Researcher: The target is a DUF7282 domain-containing protein. Its site is mostly loops, with a short helical stretch and a few strand residues.

Target sequence: MKKHLMTSAFLAATLASGSALAMDNMKVGVWGDNQSVADGTVTAKKVVAEENGWLVVHRTDESGKPGPVVAHAPLRKGKNSDVAAILTEDVKSGDMLMLMLHSEDGGMKTGIFEYTLGAKEDGPIKKDGKLVMKTITAK

Starting nanobody: QVQLVESGGGLVQPGGRLRLSCAASGFSFSYSSMQWYRQSPGTERELVAAIGSTAGVTDYGDSVKGRFTISRDNAKTTVYLEMNSLKPEDTATYYCSAREFEEQYWGRGTQVTVSS

Modeller: Every structure and change in binding here comes from a model's prediction and assessment of the interface, not from measurement. Residues are numbered sequentially along each chain, without an antibody scheme.

Researcher: The first trial is Y31W, in the binder's CDR1. What happens?

Modeller: Predicted affinity rises. The starting nanobody cannot be placed reliably on the target, whereas Trp31 rests against target Thr60, Pro66, Gly67 and Pro68. Its broader ring probably suits this proline-rich loop. This becomes the parent sequence, the best design so far, on which new mutations are made and judged.

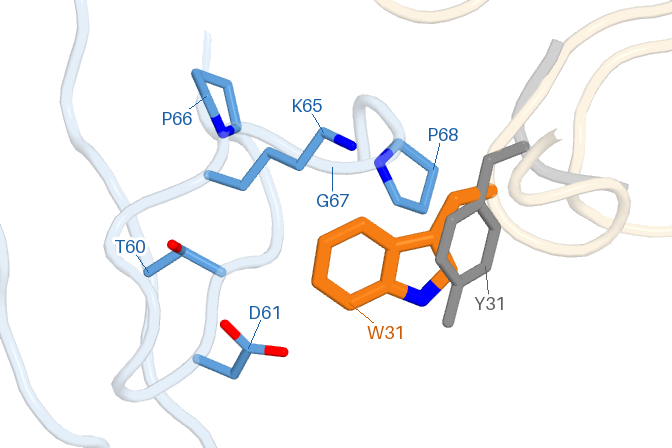
Y31W beside target Thr60, Pro66, Gly67 and Pro68, with the old side chain gray, the new one orange and target residues blue. These views use one predicted model apiece and draw its polar contacts as dashes; the text goes by what most predictions agree on, which may be fewer bonds.

Researcher: What about T54N, in CDR2?

Modeller: It raises predicted affinity and is kept. Thr54 only grazes target Glu89, and Asn54 grazes both Thr88 and Glu89. Such faint contacts leave the gain unexplained.

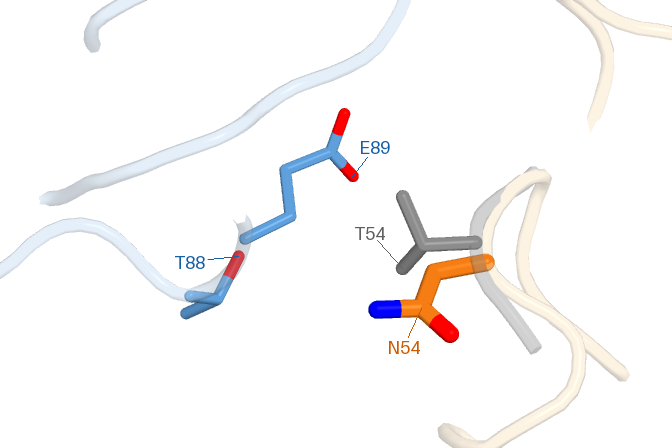
T54N near target Thr88 and Glu89.

Researcher: And G56R, in the same loop?

Modeller: Predicted affinity holds about level, so the parent sequence stands. Neither glycine nor arginine makes lasting contact with the target.

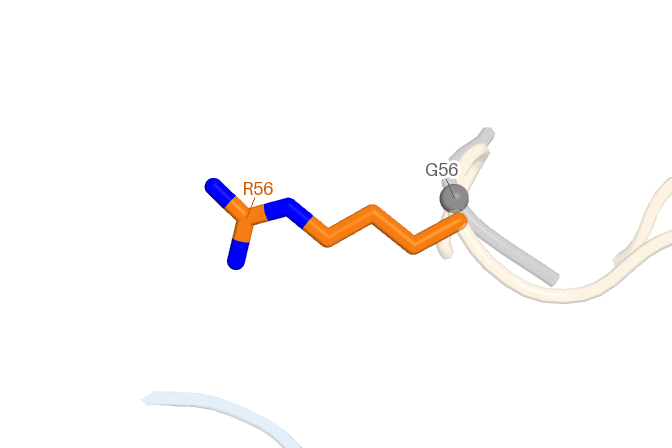
G56R, with no target residue close enough to draw.

Researcher: What does E102Y do in CDR3?

Modeller: Predicted affinity falls sharply. Binder Glu102 lies against target Pro124 and forms a salt bridge with Lys126. Tyrosine touches and hydrogen-bonds to that lysine, but loses the charge pairing and the proline contact, apparently a poor exchange. Glu102 stays.

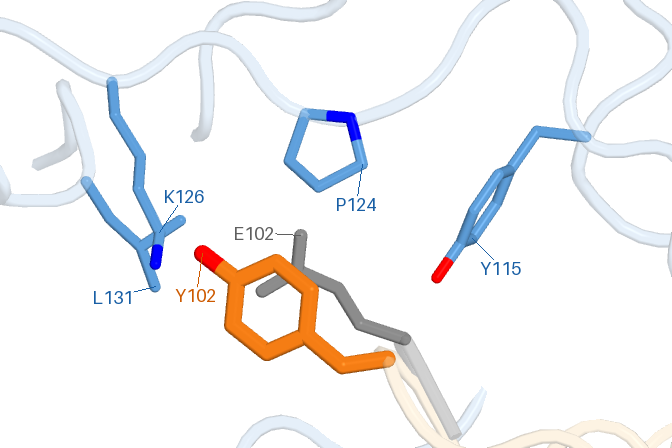
E102Y among target Tyr115, Pro124, Lys126 and Leu131.

Researcher: How does Q35H fare in CDR1?

Modeller: There is little change in predicted affinity, and it is not adopted. Gln35 hydrogen-bonds to the backbone of target Leu117, while histidine leans on Gly118. Binder Ser33 also loses its contacts with those target residues, at no evident net cost.

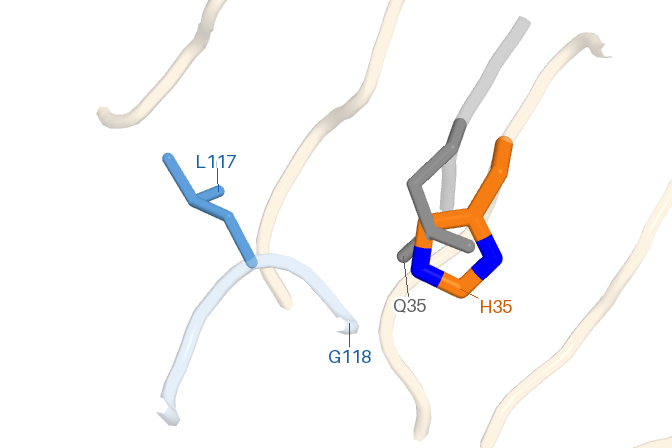
Q35H beside target Leu117 and Gly118.

Researcher: And D59F, in CDR2?

Modeller: Predicted affinity is much the same, so Asp59 remains. Either side chain only brushes target Leu117, which may be why the added hydrophobic surface brings nothing.

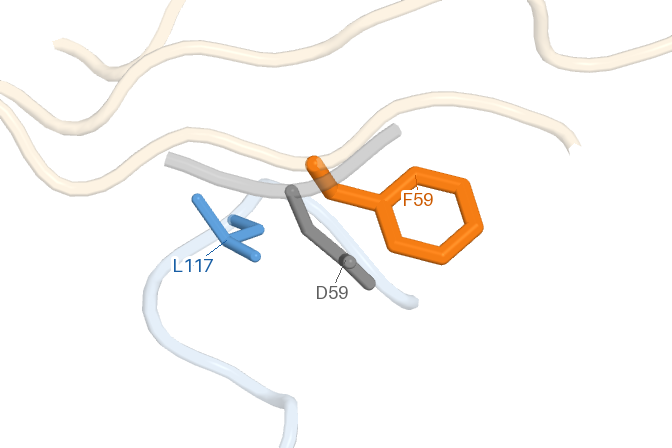
D59F near target Leu117.

Researcher: What comes of pairing S28R in CDR1 with G52N in CDR2?

Modeller: Together they raise predicted affinity, and both enter the parent sequence. Ser28's hydrogen bond to target Lys65 gives way to a salt bridge between Arg28 and target Asp61. Asn52, like glycine, scarcely reaches target Thr116 and Leu117, while binder Asn54 gains a hydrogen bond to target Glu89. The new polar links plausibly help, but neither mutation can be credited alone.

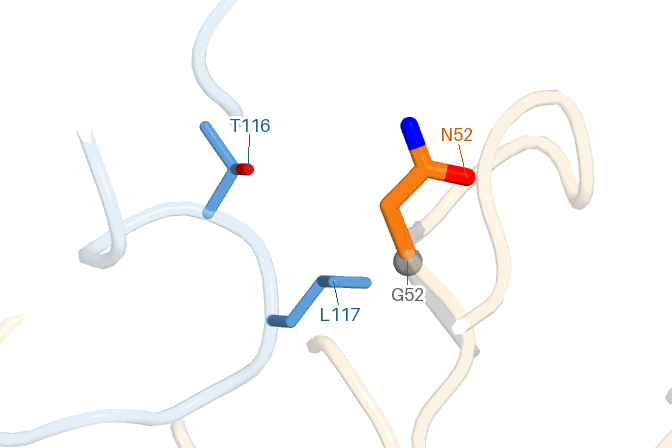
G52N near target Thr116 and Leu117.

Researcher: What about E100G, F101P and E102L together in CDR3?

Modeller: Predicted affinity falls steeply, and all are discarded. Phe101 nestles among target His58, Pro66, Met100, Pro124 and Leu131, its backbone hydrogen-bonded to Tyr115. Proline, which lacks a backbone NH, keeps only His58 and Pro66. Leu102 meets target Pro66 and Leu131 but gives up Pro124 and the salt bridge. Gly100 skims target Tyr115, where Glu100 had no stable partner. The lost aromatic packing and polar links may all contribute.

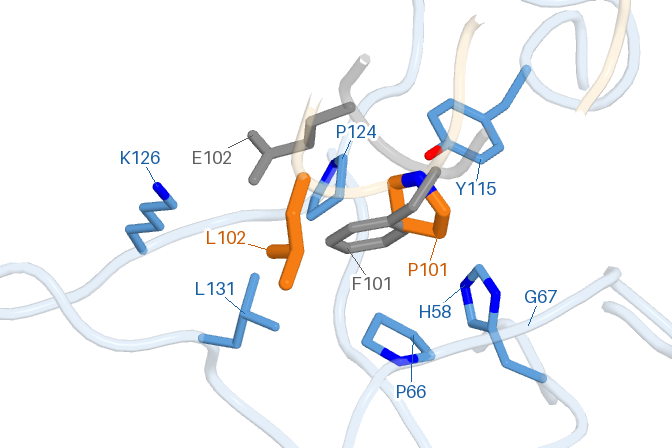
F101P and E102L with target His58, Pro66, Tyr115, Pro124, Lys126 and Leu131.

Researcher: And N54R in CDR2 with E102R in CDR3?

Modeller: With that pair, predicted affinity falls, so neither is kept. Arg54 replaces a hydrogen bond to target Glu89 with a salt bridge and touches Pro68, but sits near target Arg59. Arg102 still meets target Pro124, yet now puts a positive charge beside Lys126. Repulsion at either position could outweigh the new bridge.

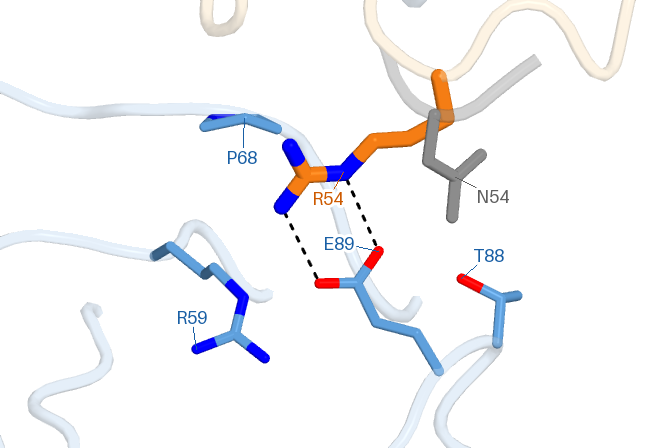
N54R with target Arg59, Pro68, Thr88 and Glu89.

Researcher: How about S33T in CDR1 with D59S in CDR2?

Modeller: Predicted affinity hardly moves, leaving the parent sequence in place. Thr33 keeps serine's contact with target Leu117, while its hydrogen bond moves from the backbone of Gly118 to that of Thr116. Ser59 still only grazes target Leu117, and binder Trp31 picks up target Arg59. The two arrangements seem roughly equivalent.

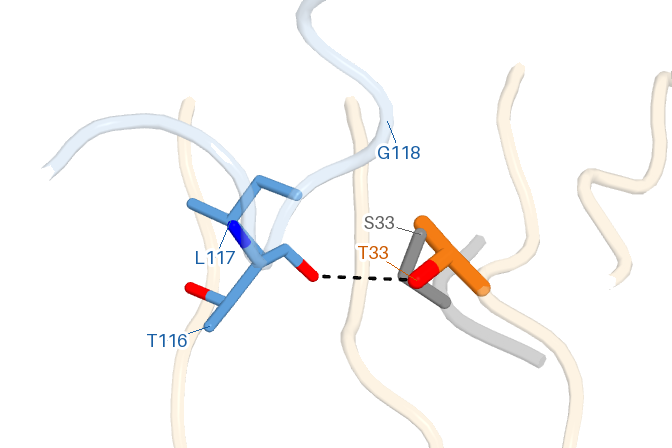
S33T beside target Thr116, Leu117 and Gly118.

Researcher: What follows from T58Y in CDR2, with R99M and F101S in CDR3?

Modeller: A large fall in predicted affinity, and none is retained. The nanobody no longer has a reliable placement. In the parent sequence, Thr58 brushes target Leu117, while Arg99 lies against target Gly118 and Lys120 and hydrogen-bonds to the Gly118 backbone. Removing that arginine along with Phe101's ring probably unseats CDR3, though the effects cannot be separated.

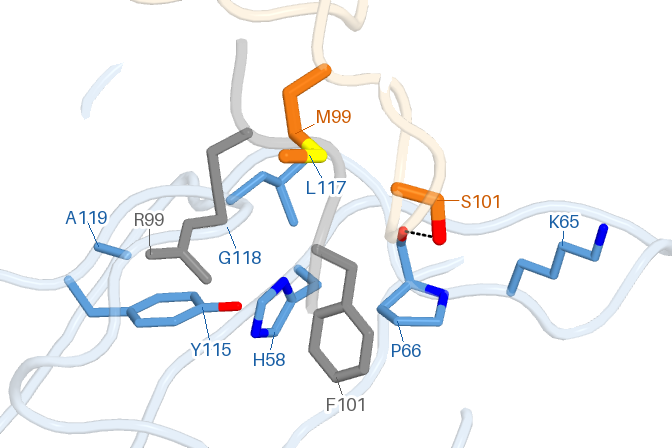
F101S and R99M with target His58, Pro66, Tyr115 and Gly118.

Researcher: And Q35Y in CDR1, with N52K and S53K in CDR2?

Modeller: Predicted affinity falls a long way, so the parent sequence is unchanged. Lys52 turns a faint contact with target Thr116 into a hydrogen bond, and Lys53 keeps target Pro68 while adding a salt bridge to Glu114. However, the binder shifts. Its Trp31 gains target Arg59, but Tyr35 merely skims target Tyr115 and loses the bond to Leu117. Binder Ser33 and Ala50 also leave Leu117, and Ser33 loses its bond to target Gly118. The new links apparently cannot replace that fit.

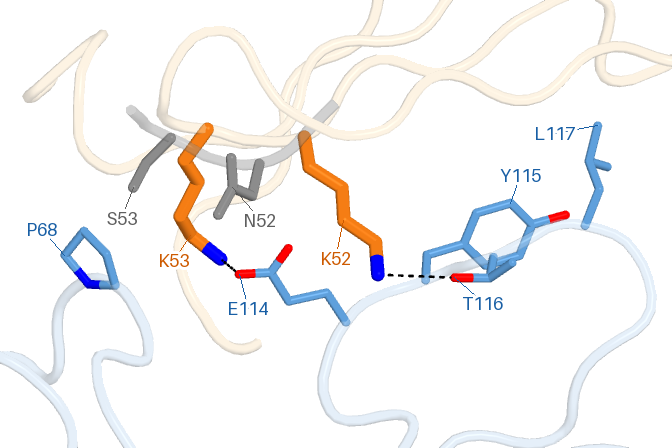
S53K and N52K with target Pro68, Glu114, Thr116 and Leu117.

Researcher: What about S53T and V57L in CDR2, plus F101I in CDR3?

Modeller: Predicted affinity falls heavily, and the set is dropped. Thr53 keeps target Pro68, Leu57 adds target Thr116 to Leu117, and binder Gln35 gains target Gly118. Ile101 retains the backbone bond and touches target Pro66, Met100, Tyr115 and Pro124, but loses His58 and Leu131. Binder Glu102 also slips off Pro124. A branched side chain may fill this space less well than a ring, although F101I is not isolated.

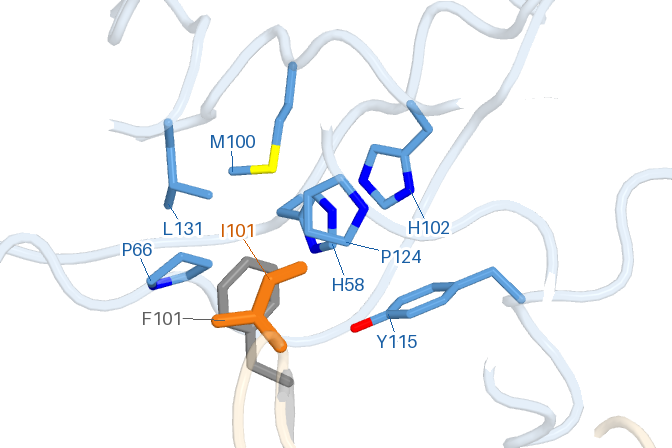
F101I among target His58, Pro66, Met100, Tyr115, Pro124 and Leu131.

Researcher: How does G56R fare on the current parent sequence?

Modeller: This time predicted affinity rises, and the mutation is carried forward. Arg56 hydrogen-bonds to the backbone of target Thr88, where glycine has no lasting contact. S28R and G52N have arrived since the earlier trial, and may position CDR2 so that arginine can reach.

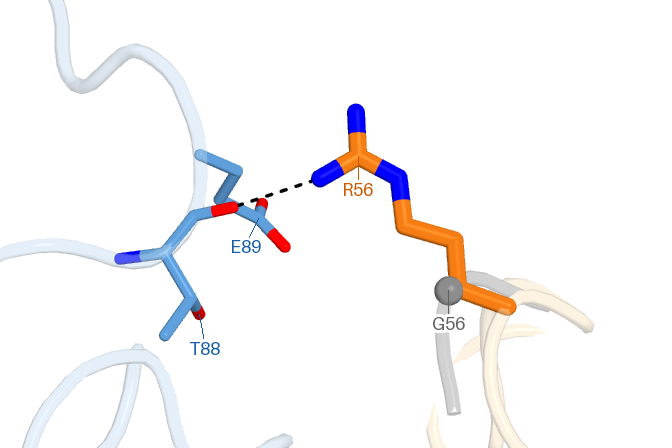
G56R near target Thr88 and Glu89.

Researcher: And E102Y on this parent sequence?

Modeller: Again predicted affinity falls sharply, and Glu102 stays. Tyrosine loses target Pro124 and Lys126 and only grazes Leu131, suggesting that a bulky neutral ring is a poor substitute here.

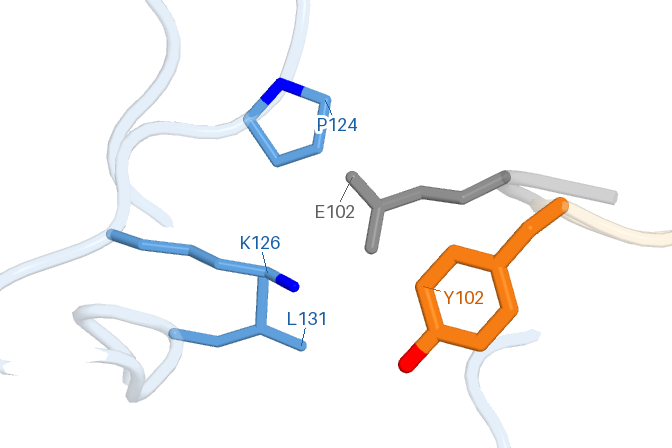
E102Y with target Pro124, Lys126 and Leu131.

Researcher: What does V57L in CDR2 do alongside R99K and Q104S in CDR3?

Modeller: The combination raises predicted affinity and becomes the parent sequence. Lys99 stays against target Gly118, moves its hydrogen bond to the Ala119 backbone and no longer crowds the positive Lys120. Ser104 drops a faint contact with that target lysine. Val57 rests on target Phe113 and Leu117, whereas Leu57 only brushes Thr116 and Leu117. Binder Glu102 trades its salt bridge for a hydrogen bond to target Tyr115. Reduced repulsion is a plausible cause, but the gain belongs to the set.

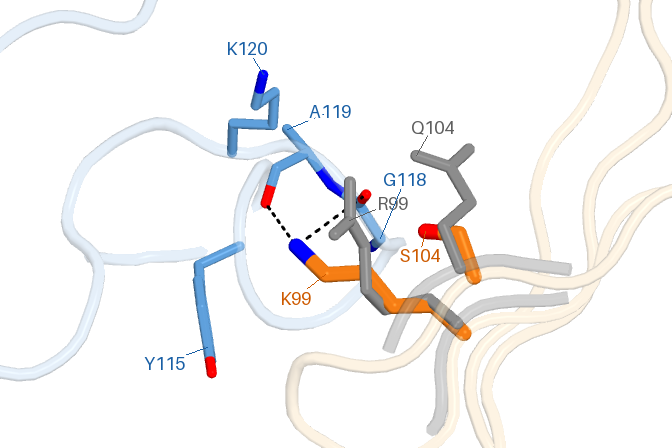
R99K and Q104S with target Tyr115, Gly118, Ala119 and Lys120.

Researcher: And R56P, in CDR2?

Modeller: Predicted affinity falls, so Arg56 remains. Proline loses the bond to target Thr88 and finds no stable contact. Binder Asn54 gains a hydrogen bond to the backbone of target Val69, seemingly too little to compensate.

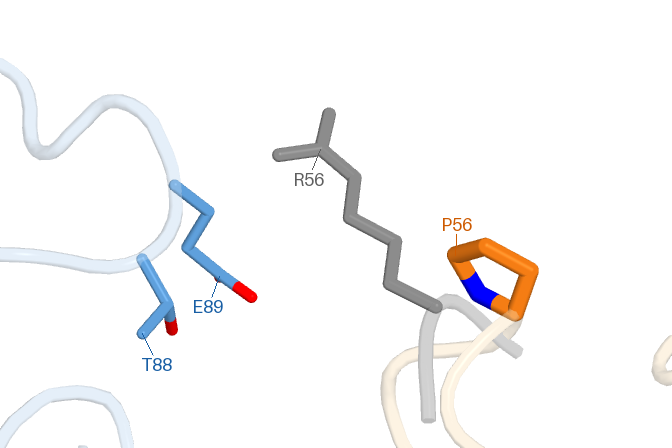
R56P near target Thr88 and Glu89.

Researcher: Which design is best overall?

Modeller: The one carrying S28R, Y31W, G52N, T54N, G56R, V57L, R99K and Q104S. Its predicted affinity is far above the start's, and its interface is modelled with confidence.

Final sequence: QVQLVESGGGLVQPGGRLRLSCAASGFRFSWSSMQWYRQSPGTERELVAAINSNARLTDYGDSVKGRFTISRDNAKTTVYLEMNSLKPEDTATYYCSAKEFEESYWGRGTQVTVSS

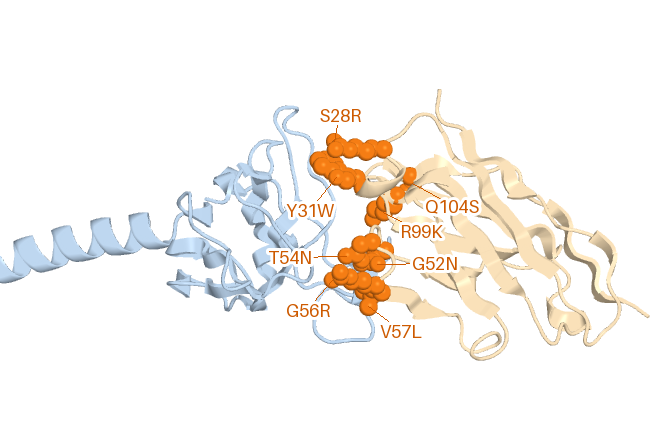
The whole final complex, with the target pale blue, the binder pale orange and side chains that differ from the start as orange spheres.

Researcher: What does this target want from a binder?

Modeller: The predictions favor aromatic anchors: Trp31 on the target's Pro66 to Pro68 loop, and Phe101 among target His58, Pro66, Met100, Pro124 and Leu131. Binder Ser33, Gln35 and Ala50 fit around target Leu117. The favored polar links, binder first, are Arg28 to Asp61, Asn54 to Glu89, Arg56 to the Thr88 backbone and Lys99 to the Ala119 backbone. Glutamate is preferred at binder position 102, whether it meets target Lys126 or Tyr115.

They disfavor tyrosine at binder position 102 and proline at 56. Combined mutations also caution against shrinking Phe101, adding bulk at 35, 52 and 53 together, or placing positive charge beside target Arg59 or Lys126. A mutation that leaves predicted affinity level can merit another trial once its neighbours change.